# Side-chain replacements in an antibody Fv modelled against a DUF2922 protein

The surface covered by this antibody Fv spanned a helix, neighbouring strands and loops of its target, a DUF2922 domain-containing protein from Bacillota. Aliphatic and aromatic side chains lay there among acidic and basic ones.

Target sequence: MEKSKLEMEFKDETGKKFTISIDDPREDLTEVEVRAAMDEIVNRNIFFTATGEIVAAEGARFITTTIEELAI

Starting Fv: VH: QVQLVQSGAEVKKPGASVKVSCKASGYTFTNSFIHWVRQAPGQGLEWVGWINPYDGKTPYAQKFRGRVTMTRDTSISTAYMELSRLRSDDTAVYYCARRPFTLNSSFIALDPWGRGTLVTVSS VL: QAVLTQPPSVSGAPGQRVTISCTGSSSNTGFFLHVHWYQQLPGTAPKLLIYENNKRPSGVPDRFSGSKSGTSASLAITGLQAEDEADYYCQSLYLNTLNQVFGGGTQLTVL

Folding the sequences together gives this model.
Amino acid sequence: MEKSKLEMEFKDETGKKFTISIDDPREDLTEVEVRAAMDEIVNRNIFFTATGEIVAAEGARFITTTIEELAI
Amino acid sequence: QVQLVQSGAEVKKPGASVKVSCKASGYTFTNSFIHWVRQAPGQGLEWVGWINPYDGKTPYAQKFRGRVTMTRDTSISTAYMELSRLRSDDTAVYYCARRPFTLNSSFIALDPWGRGTLVTVSS
Amino acid sequence: QAVLTQPPSVSGAPGQRVTISCTGSSSNTGFFLHVHWYQQLPGTAPKLLIYENNKRPSGVPDRFSGSKSGTSASLAITGLQAEDEADYYCQSLYLNTLNQVFGGGTQLTVL
């Protein structure tokens, strides 16, 4: 019925977007926790994109999708 | 096709060091991370750390910081893990495993794994 | 200190369905990325079985399936076969420390 996703957006050293997505995140996940994780990802350089290192956190969002099945 | 071939078994005394090798083939060595995972006899899997072969950066699990060094030689597509000041509870099979780089924003898991290197620490 | 908890053992008869749970700690300010599953046959290296919660690599039979909801993940094996007798591990990345975390492992016995 209802599905949740967290998207965390980053920019690599060439300016291209890189998104890390988590399906069904913790329901009590806070903005502070998300920001701390994104800062660690940038500061520790643990991801490569095809075009370079992750250099900046751009933003994050929670996405909620509601699926209503029709009785047909 | 993608293979990770590890060095042979080692027997060491407490206080010594061991250096395990992991030779990669079938892919571009600098486009994947190499993880090291150990398994003590009858026990579960324990992450030791990883190395990025492109830039040499090496996050280690906190438990192993100060005793482990991970290196690589890109000219022969080989990663190394050295563990110093060995103790009897370091007896384990030490695996290397590849974490492929992915453009789709998610970690892909560890695939493939080397066959493991048994390190026995005994007096 | 991030932990993935699995039952130490499960068992089933041939042809049955078994499930193996993997539950993440919720006791701190961090969170886990996707969950992966490995099969370890006796005397062999672990083999990737399920990645990114529910995806199967090529060559893994569709009787193996995975799911995740919140901090909990599950591996399901249907049509259980004698060759499925192995240890099974879940694994994820704990984003607070960027550590790879393995579950304690589950020994599957086929009766």

All structures were computed, and every statement about binding came from a prediction for the interface rather than from a measurement. Antibody residues are marked heavy or light, and numbering is sequential along each chain.

In the starting model, heavy F33, W50, Y54 and F101 gathered around target loop residues I46, F47 and F48, while the light chain covered the helix and the stretch from S21 to R26.

## Trial 1: light T29D

Light T29, in CDR-L1, grazed target R26 and E33. With aspartate in its place, predicted binding was essentially unchanged, and the starting design remained the running best. The new side chain only brushed E33, probably too lightly for the like charges to matter.

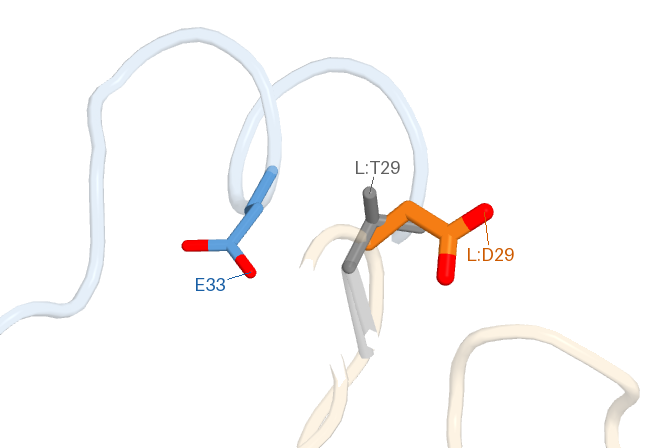
Light T29D beside target E33, with the old side chain gray, the new one orange and target residues blue. Each close-up shows one of several predicted models, with close polar atoms joined by dashes; the description keeps to bonds found in a majority of the models.

## Trial 2: heavy Y54T

Heavy Y54, in CDR-H2, rested against target F48. The threonine variant was neither a better nor a poorer predicted binder and was set aside. Threonine made no lasting contact, while heavy S105 gained one with target F47. The tyrosine ring therefore appeared dispensable.

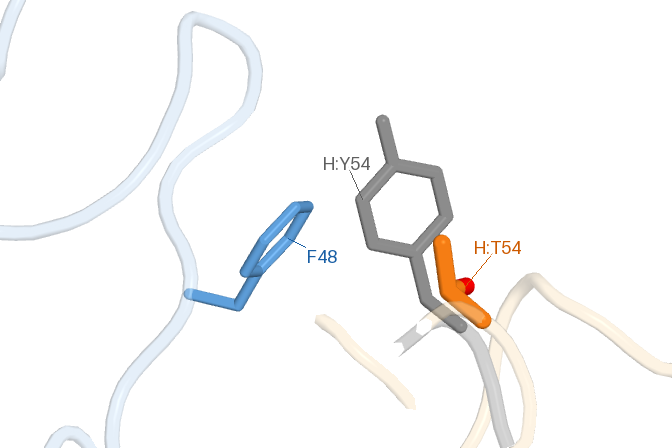
Heavy Y54T beside target F48.

## Trial 3: heavy S105D

In CDR-H3, heavy S105 skimmed target strand residues F18 and T19. Aspartate left predicted binding about the same and was not kept. It sat more closely against T19, but apparently gained little from a neighbour with no complementary charge.

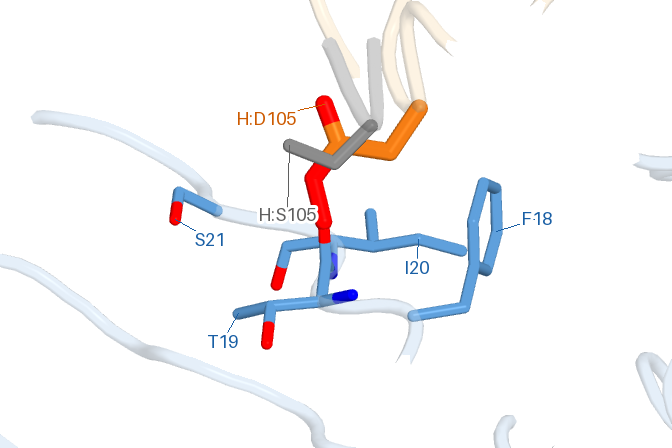
Heavy S105D with target F18, T19, I20 and S21.

## Trial 4: light L33D

Light L33, in CDR-L1, lay against target I22. Replacement by aspartate reduced predicted binding, so leucine stayed. The complex could not be modelled reliably, leaving the new contacts unknown. A plausible cause was the cost of stripping water from a carboxylate beside a nonpolar side chain.

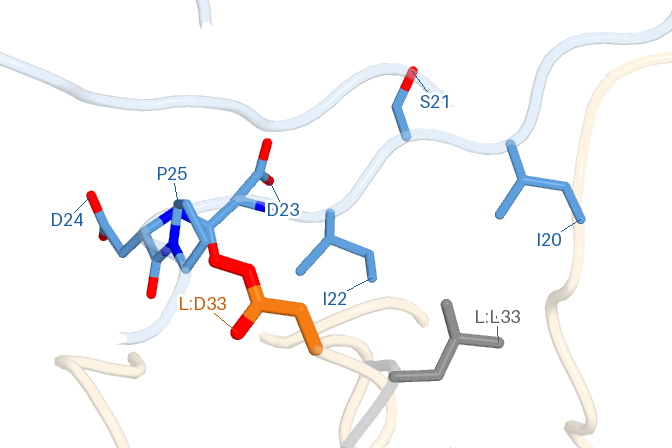
Light L33D with the target segment from I20 to P25.

## Trial 5: heavy F107P

Heavy F107, in CDR-H3, made only glancing contact with target F47. Predicted binding held steady with proline, and the running best did not change. Proline settled against F47, suggesting that a large aromatic side chain was unnecessary here.

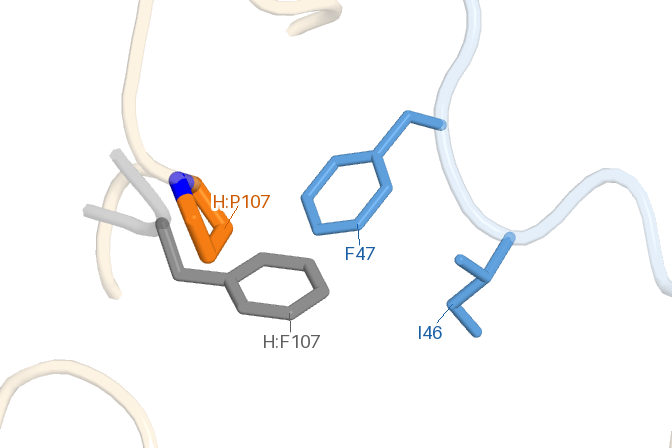
Heavy F107P near target I46 and F47.

## Trial 6: light T29K

Light T29, at the fringe of target R26 and E33, was next replaced by lysine. The result was a comparable predicted binder, which was not carried forward. Despite its opposite charge, lysine merely grazed E33 and formed no salt bridge. Light L95 gained contact with target I41 while light F31 lost contact with target I22, shifts that may have offset each other.

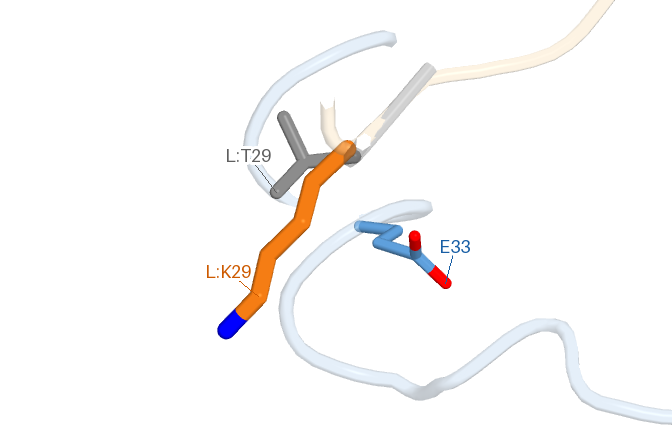
Light T29K beside target E33.

## Trial 7: light F31Y

Light F31, in CDR-L1, nestled among target I22, L29, E33, V34 and A37. Tyrosine made the Fv a poorer predicted binder and was rejected. No dependable model of the complex emerged, but the added hydroxyl may have lacked room or a hydrogen-bond partner in this largely nonpolar patch.

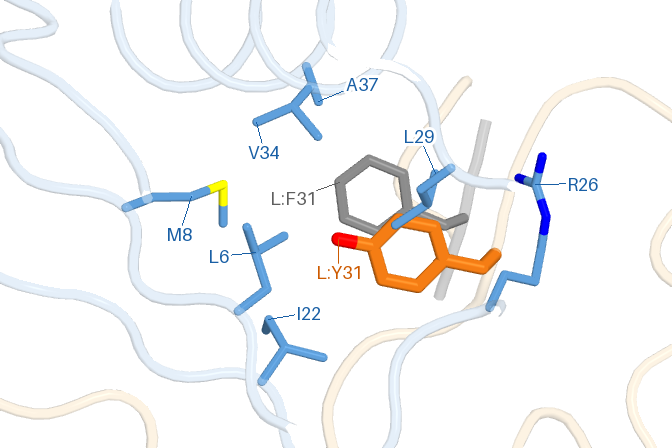
Light F31Y among target L6, M8, I22, R26, L29, V34 and A37.

## Trial 8: light L95V

Light L95, in CDR-L3, loosely bordered target M8, I22, A37, E40 and I41. Shortening it to valine made no clear difference to predicted binding, and leucine was retained. Valine fitted against A37 and I41 on the helix, so either aliphatic side chain seemed acceptable.

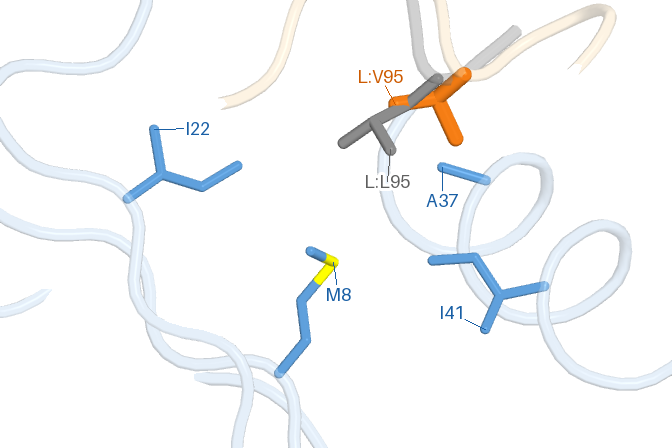
Light L95V with target M8, I22, A37 and I41.

## Trial 9: light T97P

Light T97, also in CDR-L3, had a marginal contact with target R44. With proline, predicted binding was greatly improved, and this variant became the running best.

Proline itself only brushed target E40, but its neighbours' contacts changed. Light L95 met target I41, and light N96 met A36 and formed a backbone hydrogen bond to E40, although light L98 no longer leaned on E40. Because its ring restricts backbone rotation, proline probably favored a loop shape that suited the helix.

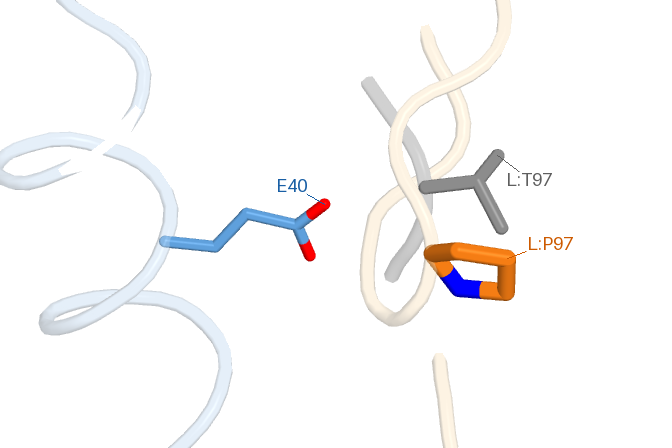
Light T97P beside target E40.

## Trial 10: light T29R

In the new running best, light T29 just reached target E33. Arginine gave a better predicted binder and was carried forward alongside light P97.

It formed salt bridges with target D28 and E33, lay along E33 and made a backbone hydrogen bond to R26, despite approaching that residue's positive charge. Light F31 also gained contact with target M8. Since lysine had not helped, arginine's reach and broad guanidinium group may have mattered more than charge alone, although lysine had been tested without light P97.

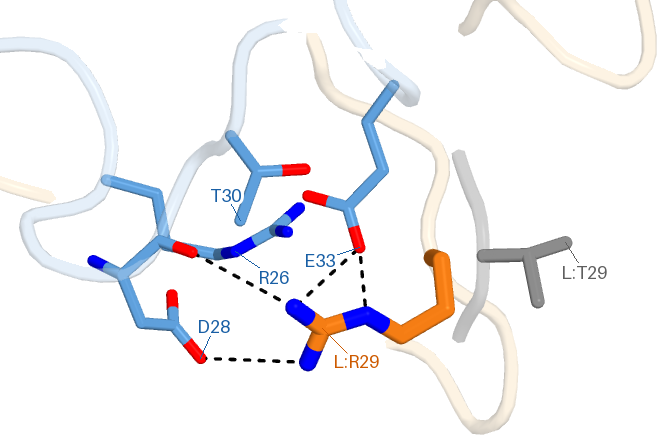
Light T29R with target R26, D28, T30 and E33.

## Trial 11: heavy F101Y + light P97N

Heavy F101, in CDR-H3, pressed against target F48, while light P97 skimmed target E40. Replacing both sharply reduced predicted binding, and neither replacement was kept.

Tyrosine still contacted F48, and asparagine made a backbone hydrogen bond to target R44. Heavy K57 lost its hydrogen bond to target N45, and light R29 its packing against E33. Light F31 exchanged target M8 for I22 and V34, and heavy F33 gained I46. Given trial 9, losing the proline was a likely cause, but the two effects were not separated.

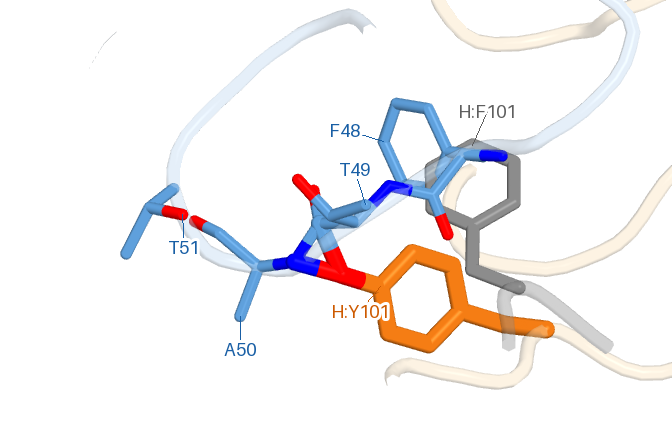
Heavy F101Y with target F48, T49, A50 and T51.

## Trial 12: heavy L103D + heavy F107G

Within CDR-H3 of the running best, heavy L103 grazed target A50 and heavy F107 rested on target F47. Predicted binding was improved by the pair, and both replacements entered the running best.

Aspartate formed a salt bridge with target K16, whereas glycine had no persistent contact. The charge pair may have outweighed the lost packing, or glycine may have let the loop settle differently. Neither replacement was tested alone, so neither could be given the credit.

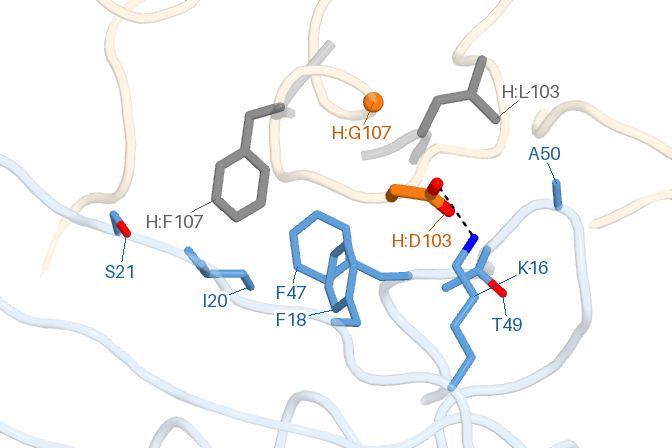
Heavy L103D + heavy F107G with target residues including K16, F47 and A50.

## Trial 13: light L98K

Light L98, in CDR-L3, lay against target R44 and I46 and made a backbone hydrogen bond to E40. The lysine variant was a much poorer predicted binder and was discarded.

Lysine had no stable hold on the target. Light N96 lost its hydrogen bond to E40, and light R29 its packing and salt bridge with E33. New contacts, including heavy K57 with target E53 and light G70 with target D24, did not compensate. A positive charge was probably ill suited to a site between basic R44 and nonpolar I46.

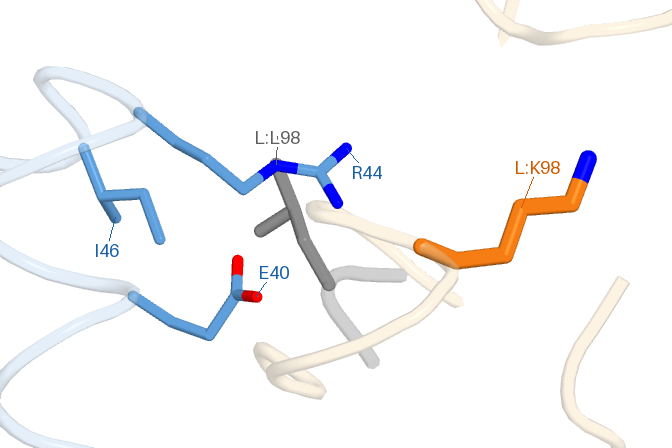
Light L98K with target E40, R44 and I46.

## Trial 14: heavy R99E + light L93F

Heavy R99, in CDR-H3, donated a hydrogen bond to the backbone of target I46, and light L93, in CDR-L3, lightly touched I46 and F47. Predicted binding was greatly reduced in the double variant, so the running best stood.

Glutamate made no consistent contact, while phenylalanine leaned on I46. Heavy K57, light T71 and light N96 gained contacts with target E53, R26 and A36, respectively. A carboxylate cannot replace arginine as a hydrogen-bond donor, which offered one explanation, but crowding by phenylalanine could not be excluded.

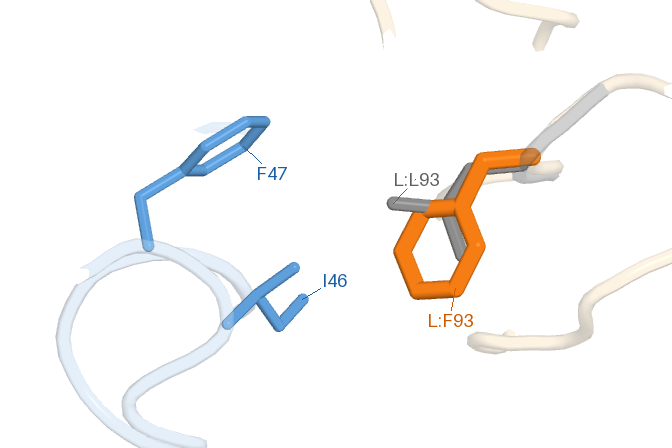
Light L93F beside target I46 and F47.

## Trial 15: heavy T102Q

Heavy T102, in CDR-H3, shared a backbone-to-backbone hydrogen bond with target F48. Glutamine left predicted binding roughly unchanged and was not adopted. It only skirted F48 and A50, and light L98 lost its packing against target R44. The contacts did not explain why these losses were tolerated.

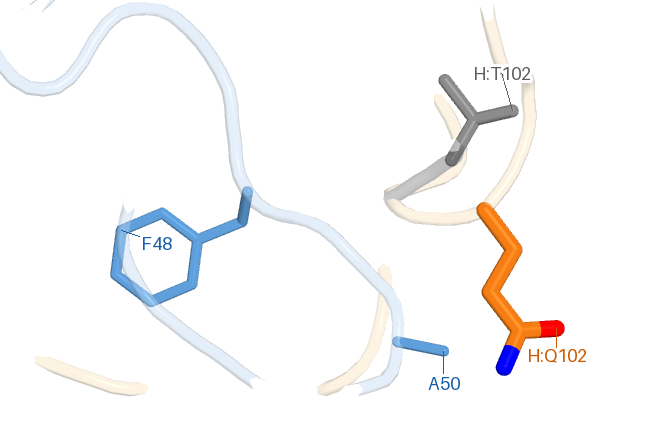
Heavy T102Q near target F48 and A50.

## The final design and the target's preferences

The best design overall carried light T29R + light T97P + heavy L103D + heavy F107G. It was a far better predicted binder than the start, with a confidently modelled interface.

Final Fv: VH: QVQLVQSGAEVKKPGASVKVSCKASGYTFTNSFIHWVRQAPGQGLEWVGWINPYDGKTPYAQKFRGRVTMTRDTSISTAYMELSRLRSDDTAVYYCARRPFTDNSSGIALDPWGRGTLVTVSS VL: QAVLTQPPSVSGAPGQRVTISCTGSSSNRGFFLHVHWYQQLPGTAPKLLIYENNKRPSGVPDRFSGSKSGTSASLAITGLQAEDEADYYCQSLYLNPLNQVFGGGTQLTVL

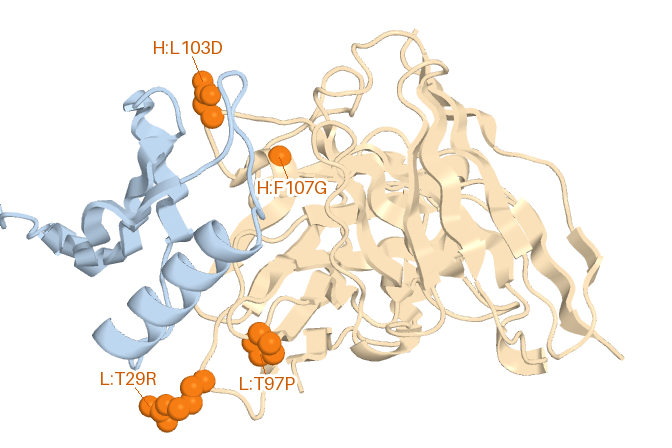
The whole final complex, with the target pale blue, the binder pale orange and side chains that differ from the start as orange spheres.

The predictions favored nonpolar light-chain anchors: F31 against target L6, M8, L29 and A37, L33 against I22 and F47, and L98 against R44 and I46. Along the helix they favored proline at light 97 and arginine at light 29, facing target E33, and accepted leucine or valine at light 95.

In the favored heavy chain, aromatic F33, W50 and F101 covered target I46 to F48, with heavy R99 bonded to that loop's backbone. Aspartate at heavy 103, facing target K16, was favored together with glycine at heavy 107.

The predictions argued against aspartate at light 33, lysine at light 98 and even an added hydroxyl at light 31. They also disfavored the paired replacements that removed light P97 or heavy R99.